Client: Which surface of my target, a cupin domain-containing protein from Actinomycetes, does this 63-residue minibinder cover?

Target: MSMSTVYFSPGARTYWHRHELGQLLTITSGEGLVVSRDGAIARVRAGDMVWTSPGEEHWHGACSDTFLVHNSATIGATEWLEEVDGEDYERASLRQQG

Starting binder: SRSWKLEVEPTKHQVIAVLTITEEGKEGPEERIFYFNAEKISPEELKELVKELMKLGDELVKQ

In silico complex, binder last:
Amino acid sequence: MSMSTVYFSPGARTYWHRHELGQLLTITSGEGLVVSRDGAIARVRAGDMVWTSPGEEHWHGACSDTFLVHNSATIGATEWLEEVDGEDYERASLRQQG
Amino acid sequence: SRSWKLEVEPTKHQVIAVLTITEEGKEGPEERIFYFNAEKISPEELKELVKELMKLGDELVKQ
């Protein structure tokens, strides 16, 4: 298990990725998005905890108008996939706002 | 005692910086990872960002 603190400026986000044995995100400040490859989108904010299941392809990052800070507890190896394009980011952000 | 290392990588859309903190006698380094939306970051702005992250490294090892 590895532990890190991760900071995102507004609009910044991870690559698509997956964790061999899962990842727990603990949101400590700001607001963000967690987006699954299967289409699920969740908005998160300080105080939230998010579990990403083993093998689930996802990305996460800050909303367009705020920063995001979270701790990560990652179990097993991480496989980094493709970078999230601005168009895909904006599409996910607009869908969550309605 | 504690020390730090900074690695910075610009990507297509972002700057990714990893600040690694190592504490003598403690197992496993701790990482602070920063994703900056940097589609419009200039070389001068990047230099200033690096300077600020180095200052943070110094502050974190001083406590």

Consultant: Mainly a strand near the target's N-terminus, the loop after it, and a second loop around Glu83. The binder's third strand pairs with target Thr5 to Ser9 through backbone hydrogen bonds. No experiment stands behind these structures or outcomes; all are predictions.

Client: Each mutant builds on the working design, the best binder so far. How does p.Arg32His + p.Ile41Tyr alter the interaction? Arg32 rests on target Thr5 and Tyr7, hydrogen-bonding to the latter; Ile41 has no steady contact.

Consultant: The predicted interaction is enhanced, making this the working design. His32 keeps both the bond and the packing with target Tyr7, while Tyr41 reaches target Ser9. Either swap could be responsible.

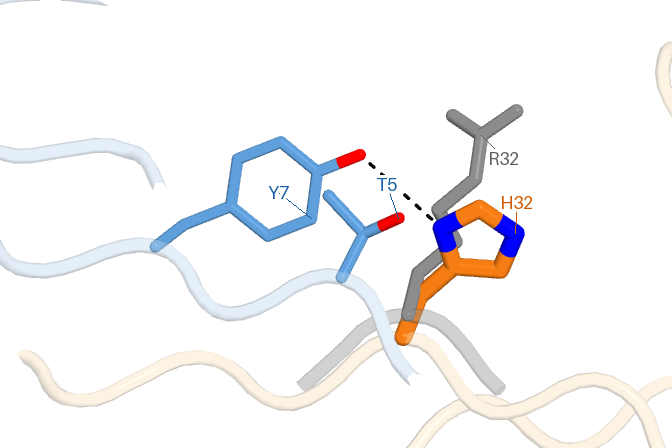
Position 32 in p.Arg32His with target Thr5 and Tyr7, showing the old side chain gray, the new orange and target residues blue. Each close-up shows one of several predicted models, with close polar atoms joined by dashes; the discussion ignores those that don't recur across predictions.

Client: True or false: p.Glu31Asp + p.Phe34Val outperforms the working design. Glu31 pairs with target Thr5 through the backbone, and Phe34 lies against target Tyr7.

Consultant: False, it is predicted to underperform. Both contacts persist, so the cause is unclear, though valine probably covers the tyrosine less well than an aromatic ring does.

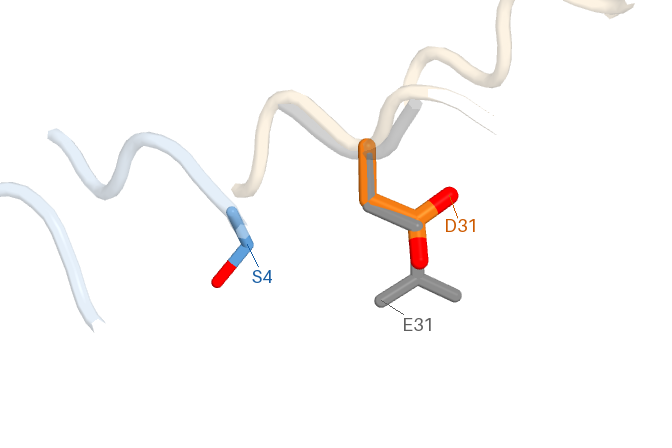
The p.Glu31Asp swap with target Ser4.

Client: Does p.Gln14Tyr + p.His32Glu give the target a stronger partner? Gln14 touches target Ala12 and Arg13 and bonds to the arginine's backbone; His32 holds target Tyr7.

Consultant: No, a far weaker one in the prediction, with no reliable bound arrangement. Disturbing two hydrogen-bonding side chains at once may be too much.

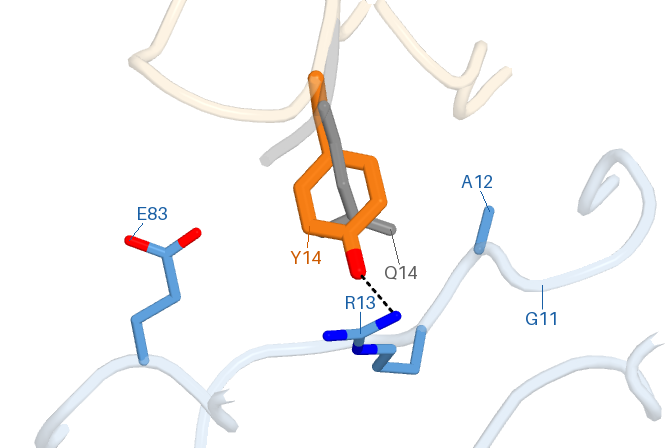
The p.Gln14Tyr swap with target Gly11, Ala12, Arg13 and Glu83.

Client: Is p.Gln14Tyr + p.Ile16Val enhancing, neutral or detrimental? Gln14 again leaves target Ala12 and Arg13, while Ile16 only grazes target Tyr15.

Consultant: Strongly detrimental to predicted affinity, again without a dependable placement. The shared Tyr14 is the suspect, perhaps too bulky beside the target's loop, though it is never tested alone.

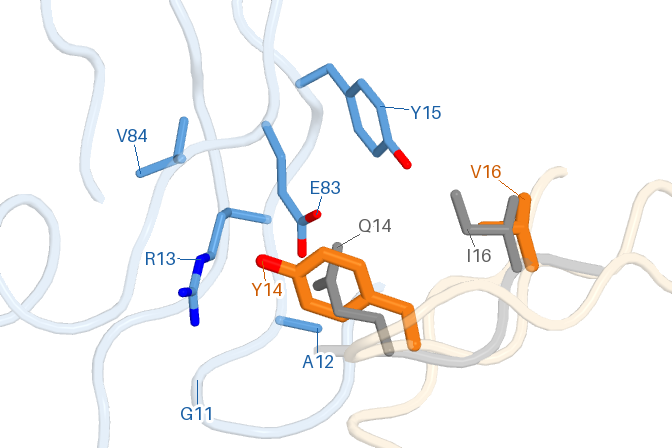
The p.Gln14Tyr + p.Ile16Val swaps with target Gly11, Ala12, Arg13, Tyr15, Glu83 and Val84.

Client: Would p.His13Lys + p.His32Leu + p.Ile33Tyr + p.Tyr41Lys make the binder better? His13 contacts target Glu83 and Asp85, His32 target Tyr7, Ile33 target Thr5 through Tyr7, and Tyr41 target Ser9.

Consultant: Probably not; it looks far worse. Lys13 puts positive charge near target Arg13, Leu32 gives up target Tyr7, and Lys41 loses steady contact. Tyr33 keeps the strand pairing. Repulsion and the lost hydrogen bonds plausibly outweigh new packing by binder Phe36 on target Tyr7.

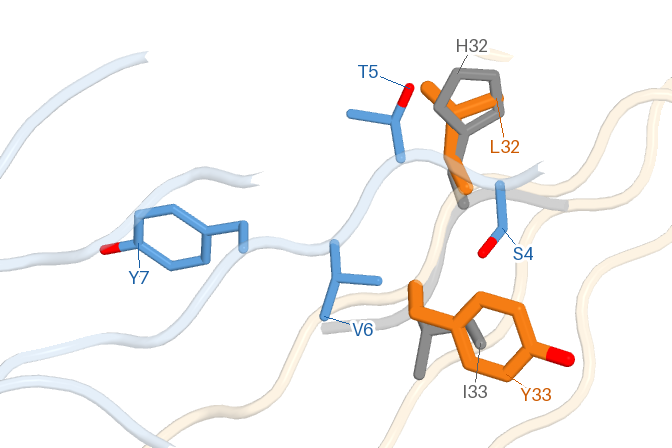
The p.Ile33Tyr + p.His32Leu swaps with target Ser4, Thr5, Val6 and Tyr7.

Client: What does p.Ile33Val + p.Tyr41Val do to the interaction? Ile33 pairs with the target strand and packs against its Val6; Tyr41 touches target Ser9.

Consultant: It leaves the predicted interaction about the same, so the working design stays. Val33, also branched and suited to strands, preserves isoleucine's contacts. Val41 loses target Ser9, suggesting that contact matters little.

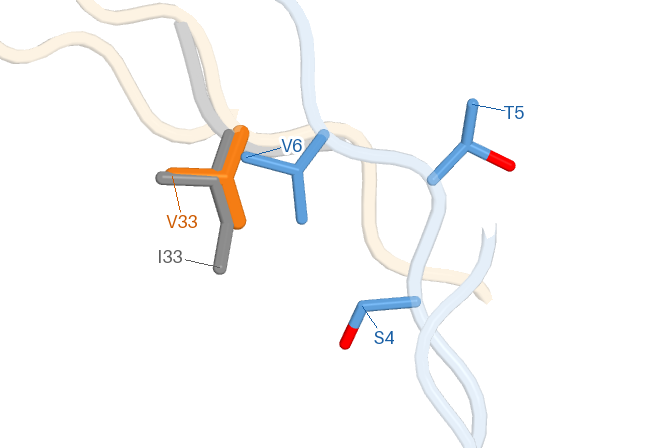
The p.Ile33Val swap with target Ser4, Thr5 and Val6.

Client: True or false: p.Glu31Gln + p.Lys40Arg beats the working design. Glu31 bonds to the backbone of target Thr5; Lys40 skims target Pro10 and Ser64.

Consultant: False, the predictions roughly tie. Gln31 keeps the pairing. Arg40 bonds to the backbones of target Pro10 and Ser64, but binder Asn37 loses its own bond to that proline, possibly an even trade.

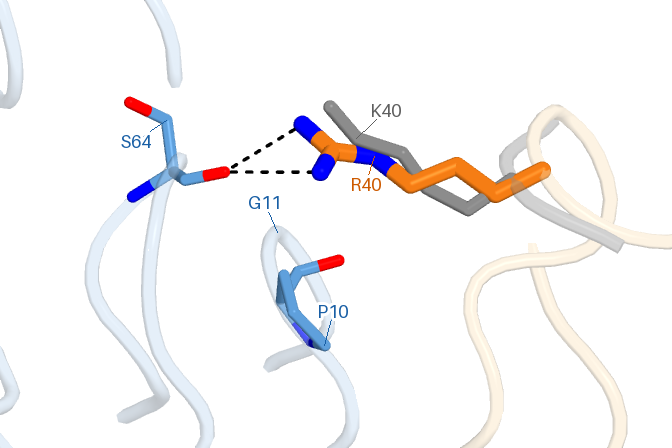
The p.Lys40Arg swap with target Pro10, Gly11 and Ser64.

Client: Is p.His13Tyr + p.Gln14Glu + p.Val18Thr + p.Asn37Leu a stronger partner? His13 meets target Glu83 and Asp85, Gln14 target Ala12 and Arg13, and Asn37 target Ser9 through Ala12. Val18 has no steady contact.

Consultant: Yes, predicted stronger, and it becomes the working design. Tyr13 adds packing on target Val84, and binder Lys12 gains a backbone bond to target Glu83. Glu14 still bonds to the backbone of target Arg13, despite like charge from target Glu83 nearby. Leu37 keeps its neighbours except target Pro10; Thr18 stays uninvolved. Fuller coverage of the Glu83 loop may help, but no swap is isolated.

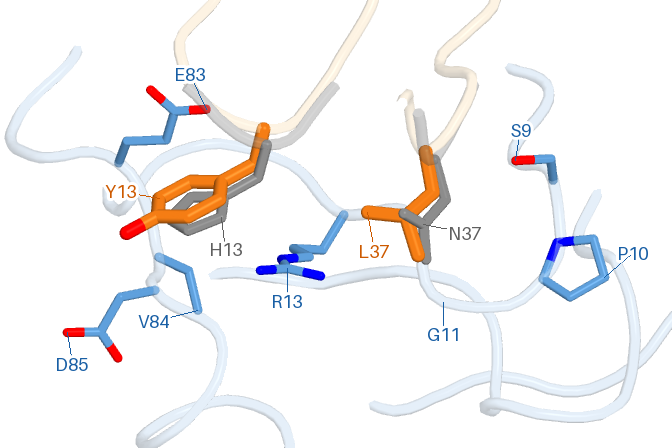
The p.Asn37Leu + p.His13Tyr swaps with target Ser9, Pro10, Gly11, Arg13, Glu83, Val84 and Asp85.

Client: Classify p.Tyr13Trp + p.Glu31Leu + p.Ile33Tyr + p.Tyr35Glu: enhancing, neutral or detrimental? Tyr13 covers target Glu83 to Asp85. The others pair with the target strand, and Tyr35 also packs against target Val6, Phe8, Arg13 and Thr14.

Consultant: Severely detrimental to predicted binding, with no trustworthy complex. Putting a charge where a ring meets hydrophobic target Val6 and Phe8 seems costly, although the other swaps may contribute.

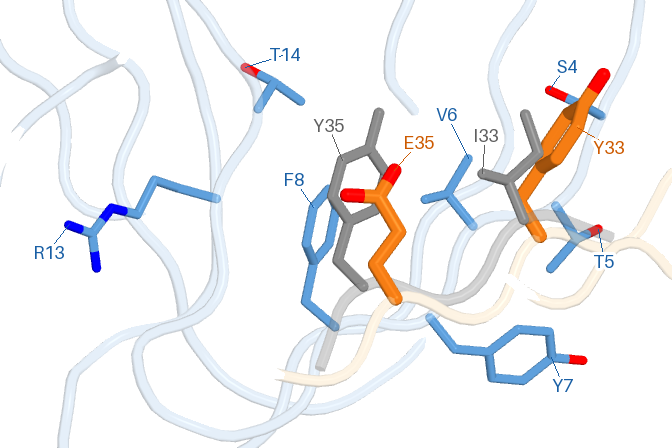
The p.Tyr35Glu + p.Ile33Tyr swaps with target Ser4 through Phe8, Arg13 and Thr14.

Client: Would p.Lys12Ser + p.Glu14His improve the binder? Lys12's backbone bonds to target Glu83, and Glu14 bonds to the backbone of target Arg13.

Consultant: Probably not; it looks worse. Ser12 adds a hydrogen bond to target Glu83, while His14 keeps the old bond, packs against target Ala12 and Arg13, and removes the like-charge pairing. These apparent gains leave the decline unexplained.

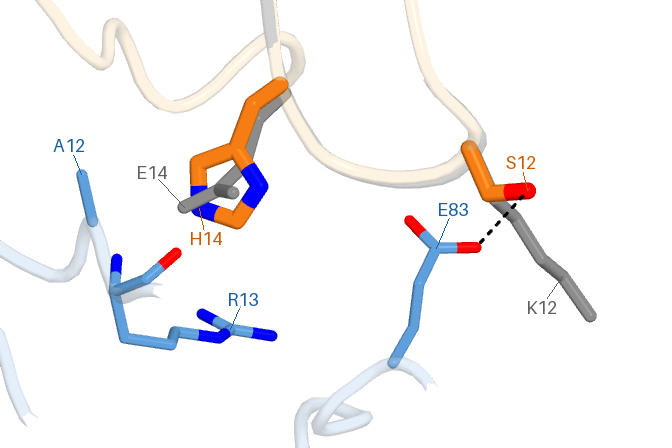
The p.Glu14His + p.Lys12Ser swaps with target Ala12, Arg13 and Glu83.

Client: How does p.Glu14Asp + p.His32Val change the interaction? The old side chains bond to the backbone of target Arg13 and to target Tyr7, respectively.

Consultant: The predicted interaction is greatly diminished. Both bonds vanish, though binder Tyr13 gains packing on target Arg13. Aspartate is probably too short to reach, and valine's side chain cannot hydrogen-bond.

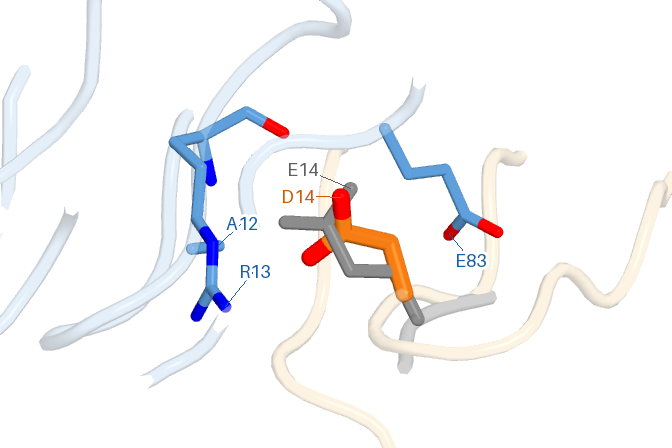
The p.Glu14Asp swap with target Ala12, Arg13 and Glu83.

Client: True or false: p.Lys12Leu + p.Pro29Lys outperforms the working design. Lys12 holds target Glu83 through its backbone; Pro29 brushes target Met3.

Consultant: False, they are expected to tie, so nothing carries forward. Leu12 keeps the backbone bond, suggesting lysine's charge is dispensable there. Lys29 makes no lasting contact.

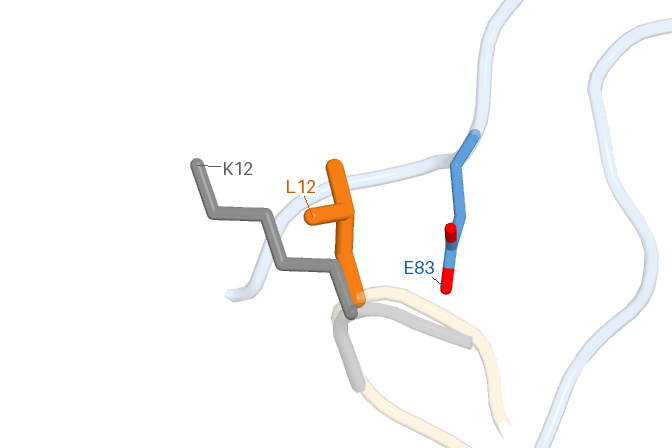
The p.Lys12Leu swap with target Glu83.

Client: Does p.Glu31His + p.His32Pro + p.Tyr35Ser yield a stronger partner? Glu31 pairs with target Thr5, His32 holds target Tyr7, and Tyr35 spans target strand and loop.

Consultant: No, a much weaker one by prediction, with no convincing placement. Proline tends to disrupt strands, and serine offers little of tyrosine's packing surface; either could undo the interface.

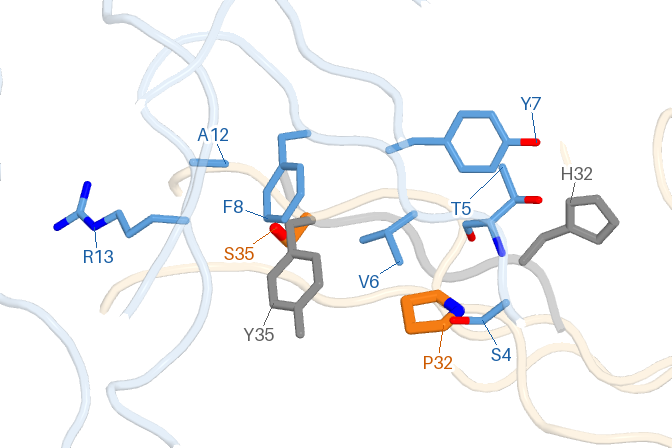
The p.Tyr35Ser + p.His32Pro swaps, laid onto the earlier design's pose, with target Ser4 through Phe8, Ala12 and Arg13.

Client: Is p.Gly28Glu + p.Ala38Lys + p.Leu53Ile enhancing, neutral or detrimental? None of these loop and helix residues touches the target steadily.

Consultant: Enhancing, by prediction, and this becomes the working design. Glu28 just grazes target Met1, and the others remain without steady contact. The contacts don't explain the gain; an effect on the binder's own fold is conceivable.

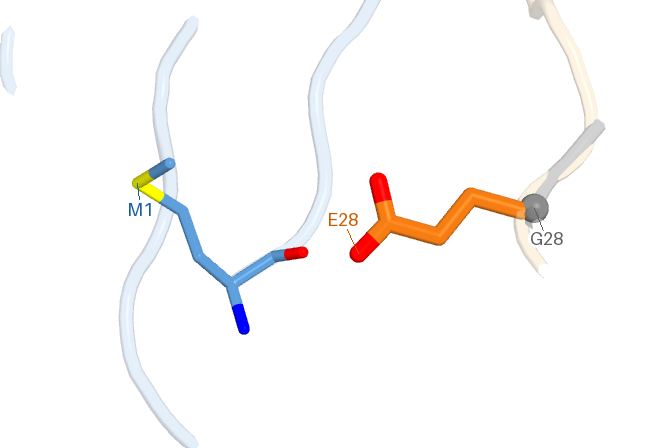
The p.Gly28Glu swap with target Met1.

Client: Would p.Tyr13Leu + p.Glu28Lys + p.Tyr35Ile + p.Leu37Met make it better? Tyr13 rests on target Glu83 and Asp85, and Glu28 skims target Met1. Tyr35 covers target Val6, Phe8, Arg13 and Thr14, and Leu37 target Gly11 and Ala12.

Consultant: Probably not; it looks much worse. Leu13 loses target Asp85, Ile35 trades target Arg13 and Thr14 for Ala12, and binder Thr11 and Lys12 each lose a contact. Lys28 bonds to the backbone of target Met1 and Met37 reaches target Arg13, but these apparently cannot compensate for removing both rings.

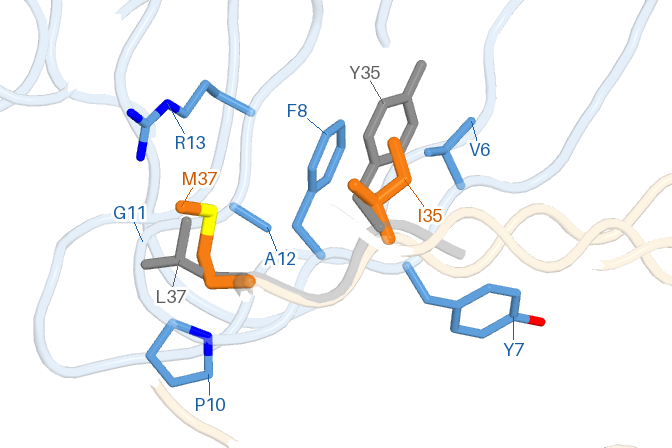
The p.Tyr35Ile + p.Leu37Met swaps with target Val6, Tyr7, Phe8 and Pro10 through Arg13.

Client: What does p.Lys12Val + p.Tyr13Glu + p.Phe34Asp + p.Lys40Arg do to the interaction? Lys12 and Tyr13 hold the target's Glu83 loop, Phe34 meets target Tyr7, and Lys40 bonds to the backbone of target Ser64.

Consultant: The predicted interaction is sharply diminished, leaving no credible complex. Arg40 was tolerated earlier, so I suspect the acids: Glu13 would face acidic target Glu83 and Asp85, and Asp34 removes aromatic packing.

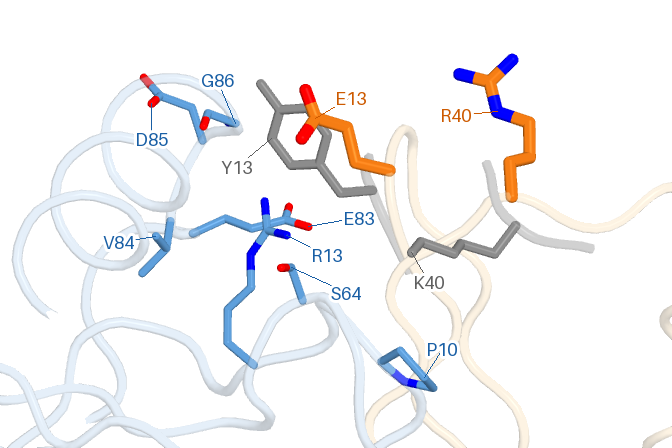
The p.Tyr13Glu + p.Lys40Arg swaps, laid onto the earlier design's pose, with target Pro10, Arg13, Ser64 and Glu83 through Gly86.

Client: True or false: p.Tyr13Asp + p.Glu31Asp + p.Phe34Asn + p.Phe36Tyr beats the working design. Tyr13 meets target Glu83 and Asp85, Glu31 target Ser4 and Thr5, and Phe34 target Tyr7. Phe36 brushes target Ser9 and Ala12.

Consultant: False, it is predicted to fall far short, without a reliable bound arrangement. Again an acid at binder position 13 accompanies loss of the ring at 34, so their effects cannot be separated.

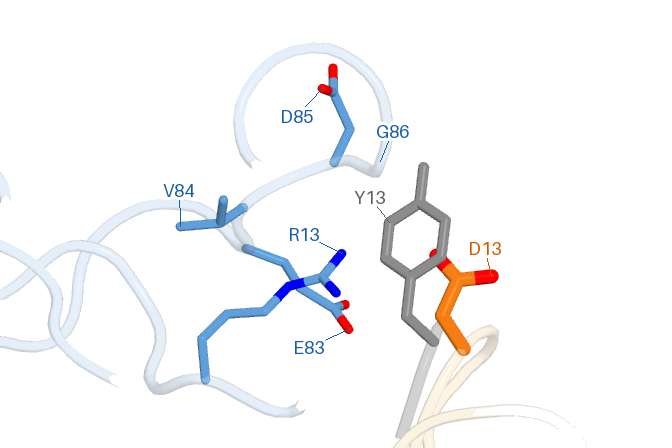
The p.Tyr13Asp swap, laid onto the earlier design's pose, with target Arg13 and Glu83 through Gly86.

Client: Which design comes out best?

Consultant: The one carrying p.His13Tyr + p.Gln14Glu + p.Val18Thr + p.Gly28Glu + p.Arg32His + p.Asn37Leu + p.Ala38Lys + p.Ile41Tyr + p.Leu53Ile. Its interface is confidently modelled, and its predicted binding is far better than the starting binder's.

Final binder: SRSWKLEVEPTKYEVIATLTITEEGKEEPEEHIFYFLKEKYSPEELKELVKEIMKLGDELVKQ

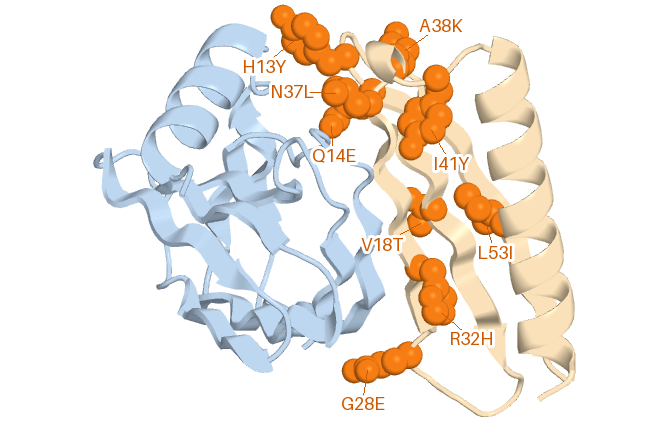
The whole final complex, target pale blue and binder pale orange, with side chains that differ from the start as orange spheres.

Client: So what does this target want from a binder?

Consultant: The predictions favor an intact strand at binder positions 31 to 37, paired with target Thr5 to Ser9. Along it, they favor histidine at 32 and phenylalanine at 34 against target Tyr7, isoleucine or valine at 33 against target Val6, and tyrosine at 35 spanning target Val6, Phe8, Arg13 and Thr14.

They also favor binder residues 11 to 13 hydrogen-bonding to target Glu83, with tyrosine at 13, and glutamate or glutamine at 14 reaching the backbone of target Arg13. Binder positions 12, 29, 40 and 41 look more forgiving.

They argue against charge at binder position 13, rings or a short acid at 14, losing the hydrogen bond at 32, proline within the strand, and removing the rings at 34 and 35. Since every mutant combines swaps, each preference remains an inference.